A tryptophan with a phenylalanine right beside it gives a binder a broad aromatic surface to lean on, near the end of the chain of Pcc1, a transcription factor from Galdieria. The trials below alter a 90-residue helical minibinder facing this site. All structures are computed, and each effect comes from comparing predicted interfaces, with nothing measured.

Target sequence: MESESSTWPCYEEHWVPFASPDLALVALKSIQADPELRPNQVKRILSVQDNSLHVQLYAKDERALRMALQSLQQMIYVVQTAITWFSTDYWKTAA

Starting binder: QESEREREEAEREMEEFLREFKRELREKLREARKKKSSGDDDDDEEDEEELMLEFLVEFVRFLIRLYRKYPDVISPELFLEIVEKIMKIA

That tryptophan is the target's W85, and the binder's third helix lies against it. The first helix meets the target's F86 and W91, while the second runs from those rings past the target's V26 and S30 to D34. Every substitution is made in the binder and judged against the working design, the best one so far.

Does K88R sacrifice binding strength? No, predicted strength is preserved. The lysine, in the binder's closing loop, has no steady partner, and arginine only grazes the target's Y90. Trading one long positive side chain for another at the rim seems to matter little, and the starting binder remains the working design.

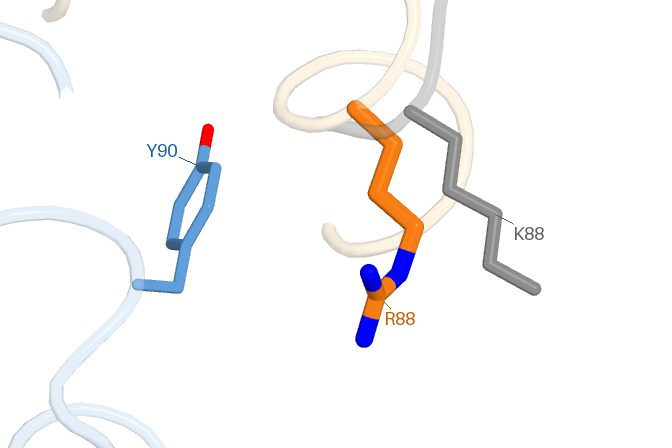
K88R beside the target's Y90, with the old side chain in gray, the new one in orange and target residues in blue. In every panel, a dashed line is a polar contact in that particular model; a bond that most other predictions lack is treated as absent in the text.

So if I introduce M52K, does binding go down? No, it is predicted to hold steady. Methionine in the second helix rests against the target's F86 and W91, whereas lysine just brushes F86. The binder's E49 also ceases to sit near the like-charged D22 of the target, which may offset the lost packing. The substitution is set aside.

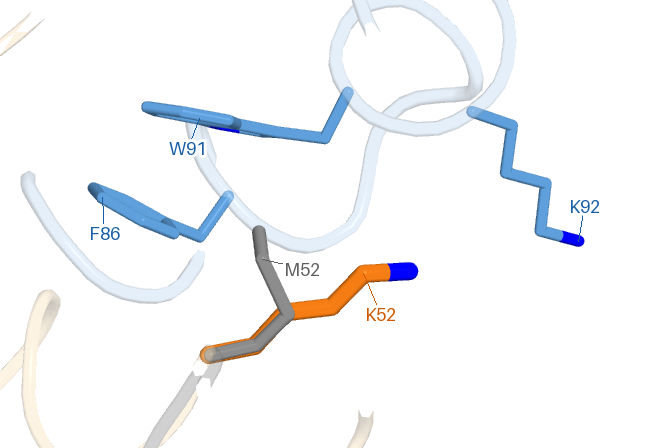
M52K with the target's F86, W91 and K92.

Does L53S+F55H make the binder–target association less stable? Yes, the modelled association becomes far less stable. In the second helix, L53 covers the target's D22 and V26, but serine scarcely reaches V26. Position 55 only skims the target's F86 with either ring. Uncovering the valine is the likelier cause, although the two substitutions are not tested apart.

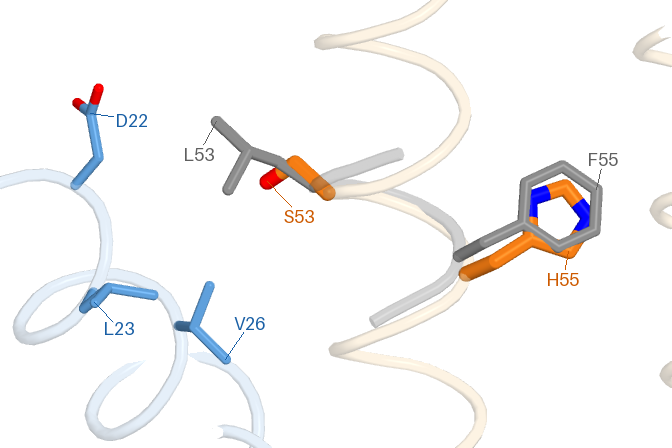
L53S+F55H, with the target's D22, L23 and V26 drawn.

Would M87L likely compromise the binder's hold on the target? Unlikely; the predicted hold stays about the same. Leucine in the third helix meets the target's Y90 and W91 just as methionine does, so either greasy side chain seems to serve. New hydrogen bonds elsewhere, including one from the binder's Y67 to the target's Q74, bring no clear gain, and methionine stays.

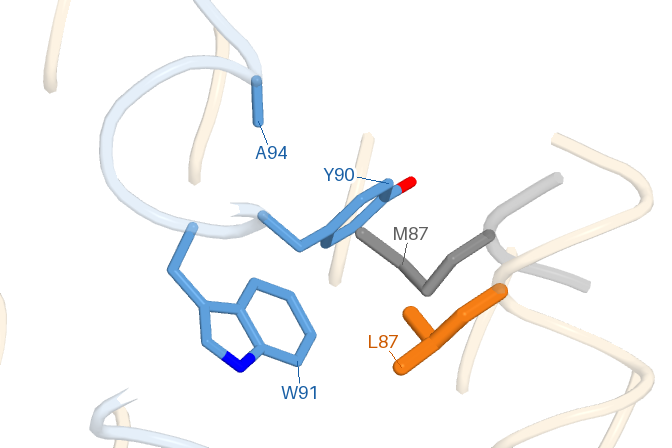
M87L among the target's Y90, W91 and A94.

What is the verdict on M52K+V60I? Beneficial, by prediction. Valine 60, midway along the second helix, touches the target's S30 and V79; isoleucine keeps both and also reaches A82. K52 has no steady contact here, while the binder's third helix gains contacts with the target's Q74 and Y77. Since M52K alone is neutral, the gain probably comes from isoleucine's extra carbon filling spare room. Both substitutions enter the working design.

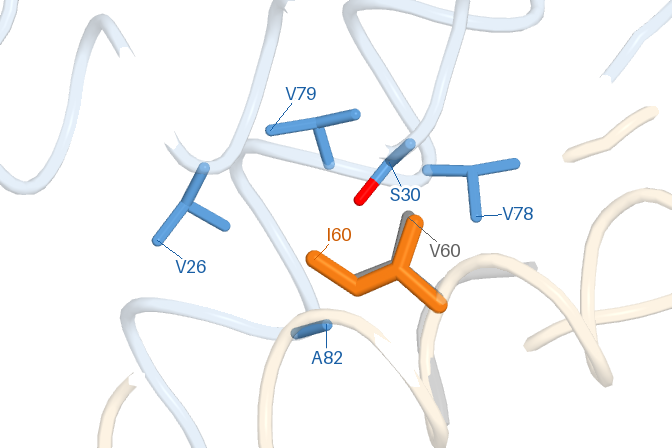
V60I with the target's V26, S30, V78, V79 and A82.

Does V57L+K88Y sacrifice binding strength? Yes, predicted strength falls. Leucine keeps the second-helix valine's contacts with the target's V26 and K29 and adds S30, while tyrosine in the loop only grazes the target's W85 and Y90. Meanwhile the third helix loses touch with the target's Q74, Y77 and V78. A bulkier residue 57 may nudge the binder out of place, but neither substitution can be blamed alone.

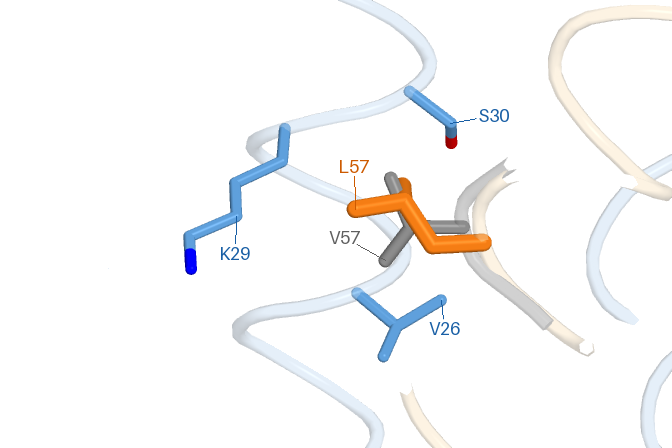
V57L next to the target's V26, K29 and S30.

If I introduce V57F, does binding go down? Yes, it drops sharply in the model. The ring meets the target's K29 and S30 but gives up valine's contact with V26. One turn along, the binder's R61 loses its hydrogen bond to the target's K29 backbone and its contacts with S30 and A33. The space seems too tight for a ring, which agrees with the leucine result.

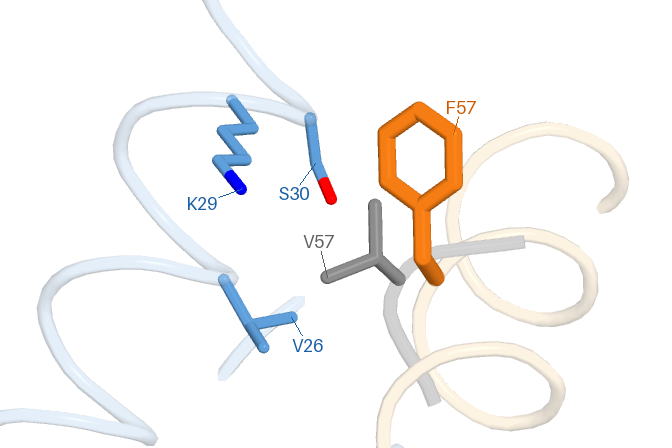
V57F with the target's V26, K29 and S30.

Does F59L+R61K make the association less stable? No, computed stability is about the same. F59 in the second helix spans the target's A82, W85 and F86, and leucine retains only W85. Lysine keeps arginine's contact with the target's A33 but loses S30 and the bond to the K29 backbone. Those particular contacts appear dispensable, though with nothing gained the pair is left behind.

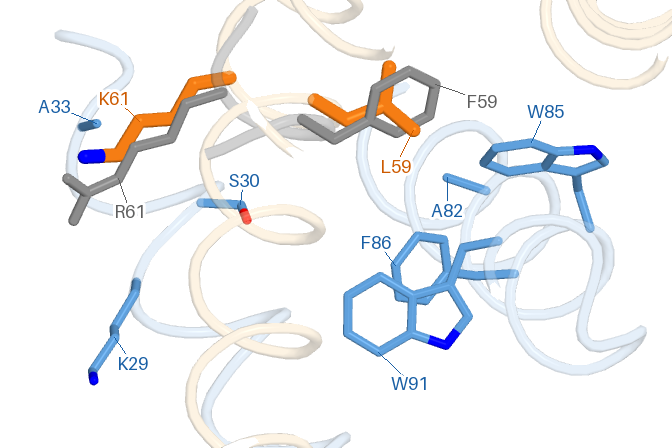
F59L+R61K with the target's K29, S30, A33, A82, W85, F86 and W91.

Would F21Y+F59T likely compromise the hold? Yes, the model expects it to loosen. F21 in the first helix lies against the target's F86, and tyrosine makes no steady contact. Threonine at 59 loses all of phenylalanine's partners, including the target's W85, which leucine still reaches. Both substitutions take nonpolar cover off the aromatic patch, so either could be responsible.

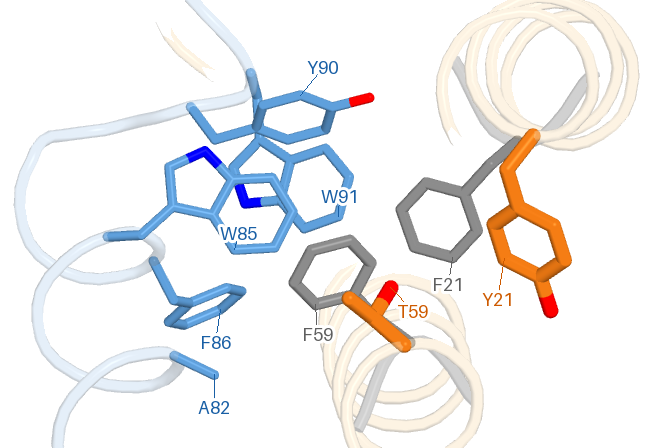
F21Y+F59T with the target's A82, W85, F86, Y90 and W91.

What is the verdict on I64V? Detrimental, by prediction. Both side chains, late in the second helix, touch the target's D34 and M75, so the contacts do not explain the loss. Being one carbon shorter, valine may simply fill the space beside the methionine less snugly.

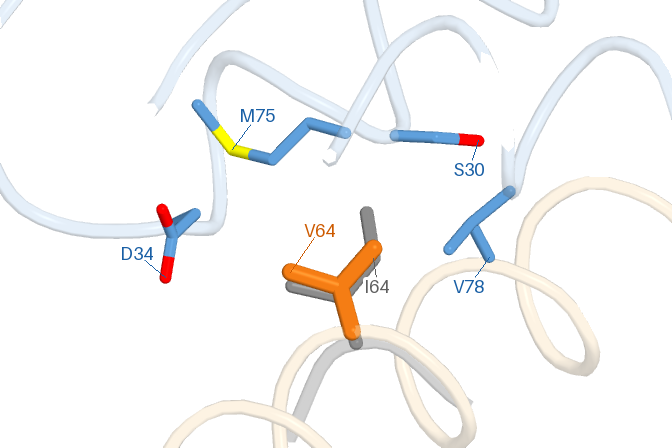
I64V with the target's S30, D34, M75 and V78.

Does R61L sacrifice binding strength? No, modelled strength is preserved. Leucine still rests on the target's S30, but loses A33 and cannot donate arginine's hydrogen bond to the K29 backbone. Neither that bond nor the positive charge seems essential. The working design keeps its arginine.

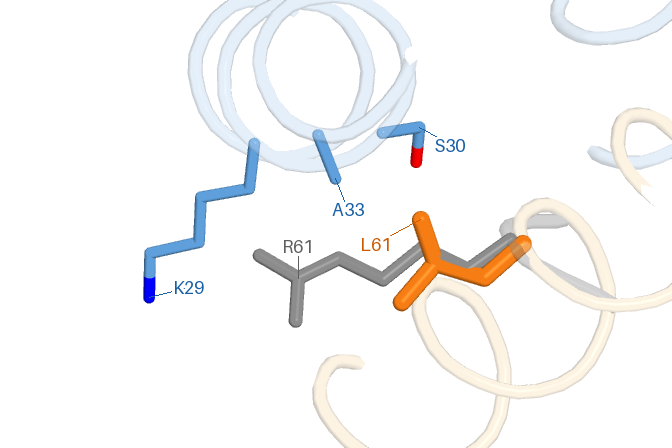
R61L facing the target's K29, S30 and A33.

So if I introduce R61D, does binding go down? Yes, it is predicted to drop. Aspartate loses the backbone bond and hardly reaches the target's S30 and A33, and several third-helix contacts vanish too. Lysine and leucine each keep some packing here, so the trouble may be a side chain too short and polar to do so, with a negative charge not far from the target's D34.

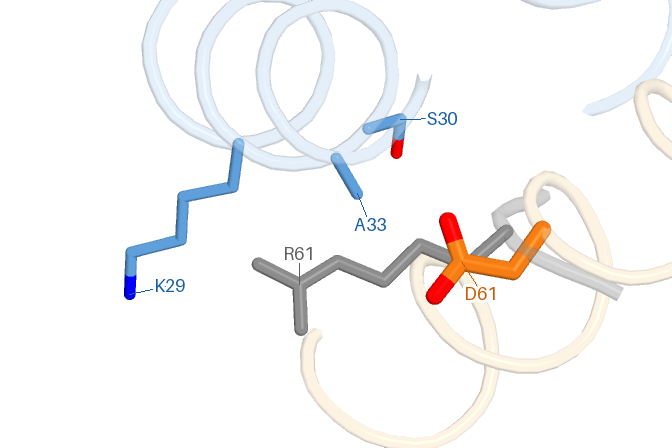
R61D facing the target's K29, S30 and A33.

Does R68L make the association less stable? Yes, it becomes less stable in the model. Near the end of the second helix, arginine forms a salt bridge with the target's D34, hydrogen-bonds to S71 and lies against M75. Leucine merely brushes D34 and S71. Unlike position 61, this one has an acidic partner, which probably explains why its charge is missed.

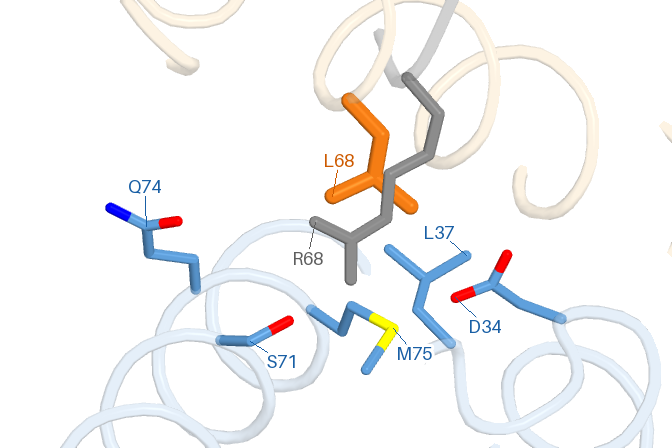
R68L with the target's D34, L37, S71, Q74 and M75.

Would K22I likely compromise the hold? Yes, a weaker hold is predicted. Neither residue at this first-helix position touches the target steadily, so there is no local explanation. The binder's distant P76 and L80 lose contacts with the target's Q74, Y77 and V78, suggesting an indirect shift in how the binder sits.

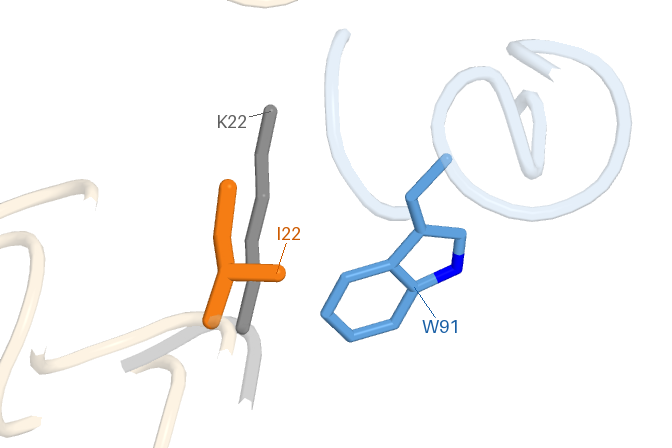
K22I near the target's W91.

What is the verdict on I60Y? Strongly detrimental, by prediction. Isoleucine nestles among the target's S30, V79 and A82, but with tyrosine the model cannot place the binder reliably, so no new contacts can be described. A hollow that accepts one carbon more than valine probably has no room for a ring and its hydroxyl.

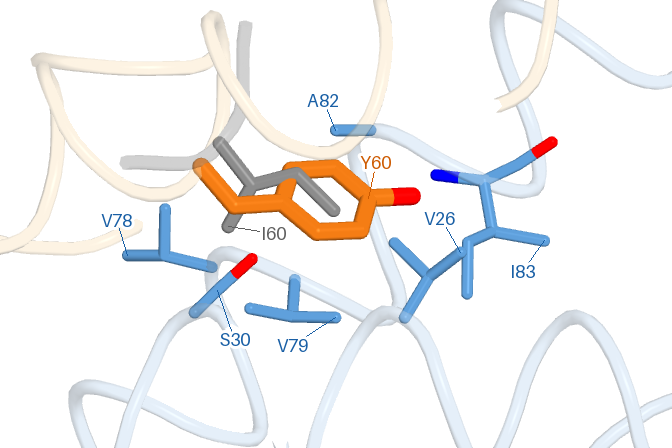
I60Y with the target's V26, S30, V78, V79, A82 and I83.

Does F21H sacrifice binding strength? Yes, computed strength is lower. Histidine fails to keep phenylalanine's contact with the target's F86, and the binder's F59 loses F86 too. The binder's K52 and F55 now touch that ring, without making up the difference. A smaller, more polar ring seems a poor partner for this greasy surface.

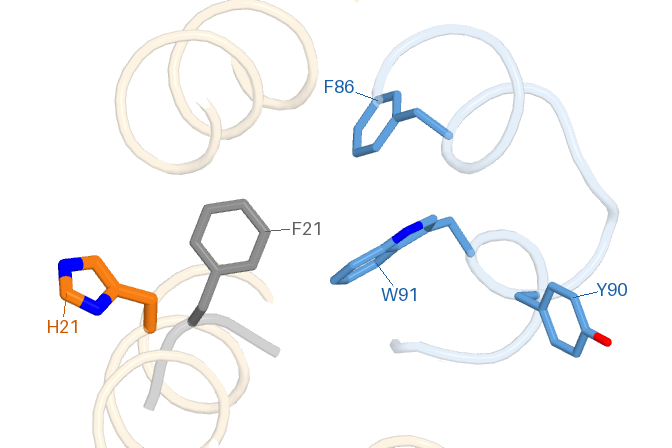
F21H with the target's F86, Y90 and W91.

If I introduce F21V+E77D, does binding go down? Yes, the prediction drops. Valine at 21 makes no steady contact with the target's F86. In the third helix, glutamate lies against the target's Y77, and aspartate hydrogen-bonds to it instead. The earlier results cast suspicion on position 21, but the aspartate's own effect is unknown.

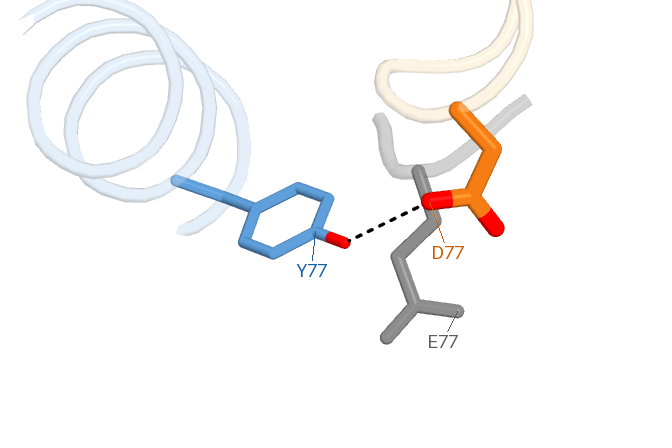
E77D beside the target's Y77, with the old binder laid onto the new pose.

Does F21L+R61K make the association less stable? Yes, predicted stability declines. Leucine also misses the target's F86, and lysine again keeps only A33 of arginine's partners. As R61K is tolerated alongside F59L, F21L is the likelier cause. Greasiness alone seems insufficient at 21, where phenylalanine's size and flat shape may both count.

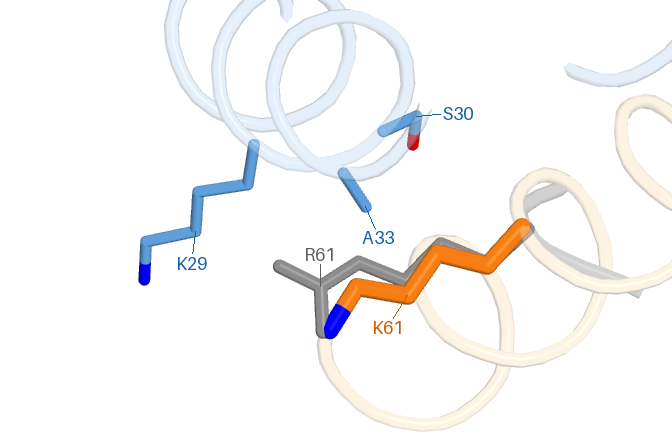
R61K with the target's K29, S30 and A33.

Would L18D likely compromise the hold? Unlikely; the hold is predicted to tighten. Leucine in the first helix has no steady partner, whereas aspartate hydrogen-bonds to the target's Y90. The binder's K22 now meets the target's A94, and I89 takes over from M87 against W85 and Y90. A polar group probably suits this rim better than an idle greasy one, and L18D joins the working design.

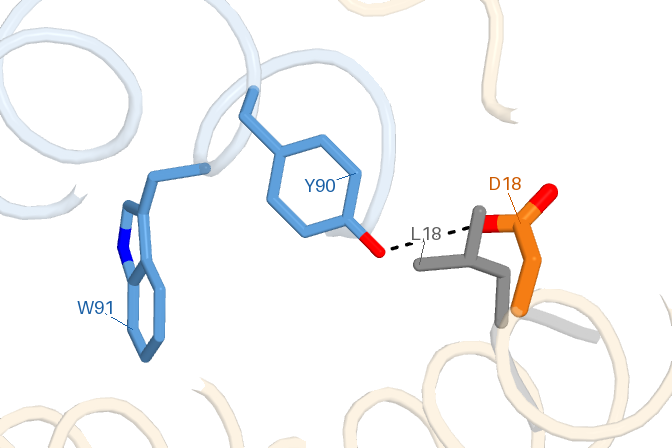
L18D with the target's Y90 and W91.

The best design overall carries L18D+M52K+V60I. It is predicted to bind far better than the starting binder, and its modelled interface is a confident one.

Final binder: QESEREREEAEREMEEFDREFKRELREKLREARKKKSSGDDDDDEEDEEELKLEFLVEFIRFLIRLYRKYPDVISPELFLEIVEKIMKIA

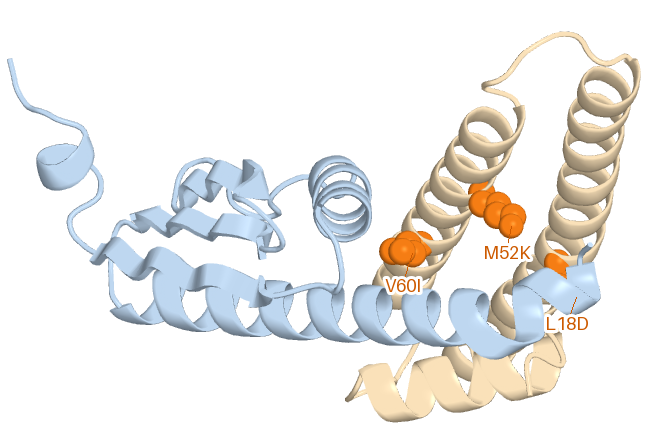
The final complex, with the target in pale blue, the binder in pale orange and side chains that differ from the start as orange spheres.

The predictions favor a closely fitted nonpolar stripe along the binder's second helix. That means isoleucine at 60 among the target's S30, V79 and A82, isoleucine at 64 against M75, and a compact valine at 57 beside V26, with leucines at 53 and 56 also covering that valine. At the aromatic patch they favor phenylalanine at binder position 21 against the target's F86, and probably a sizeable nonpolar residue at 59 against W85.

Polar side chains are favored at the ends, where they have partners: arginine at binder position 68 for the target's D34 and S71, and aspartate at 18 for Y90. Binder positions 52, 61, 87 and 88 allow some variation. The predictions argue against rings at 57 or 60, a shorter side chain at 64, an acid at 61, leucine at 68 and isoleucine at 22, and, less certainly, against small polar residues at 53 or 59.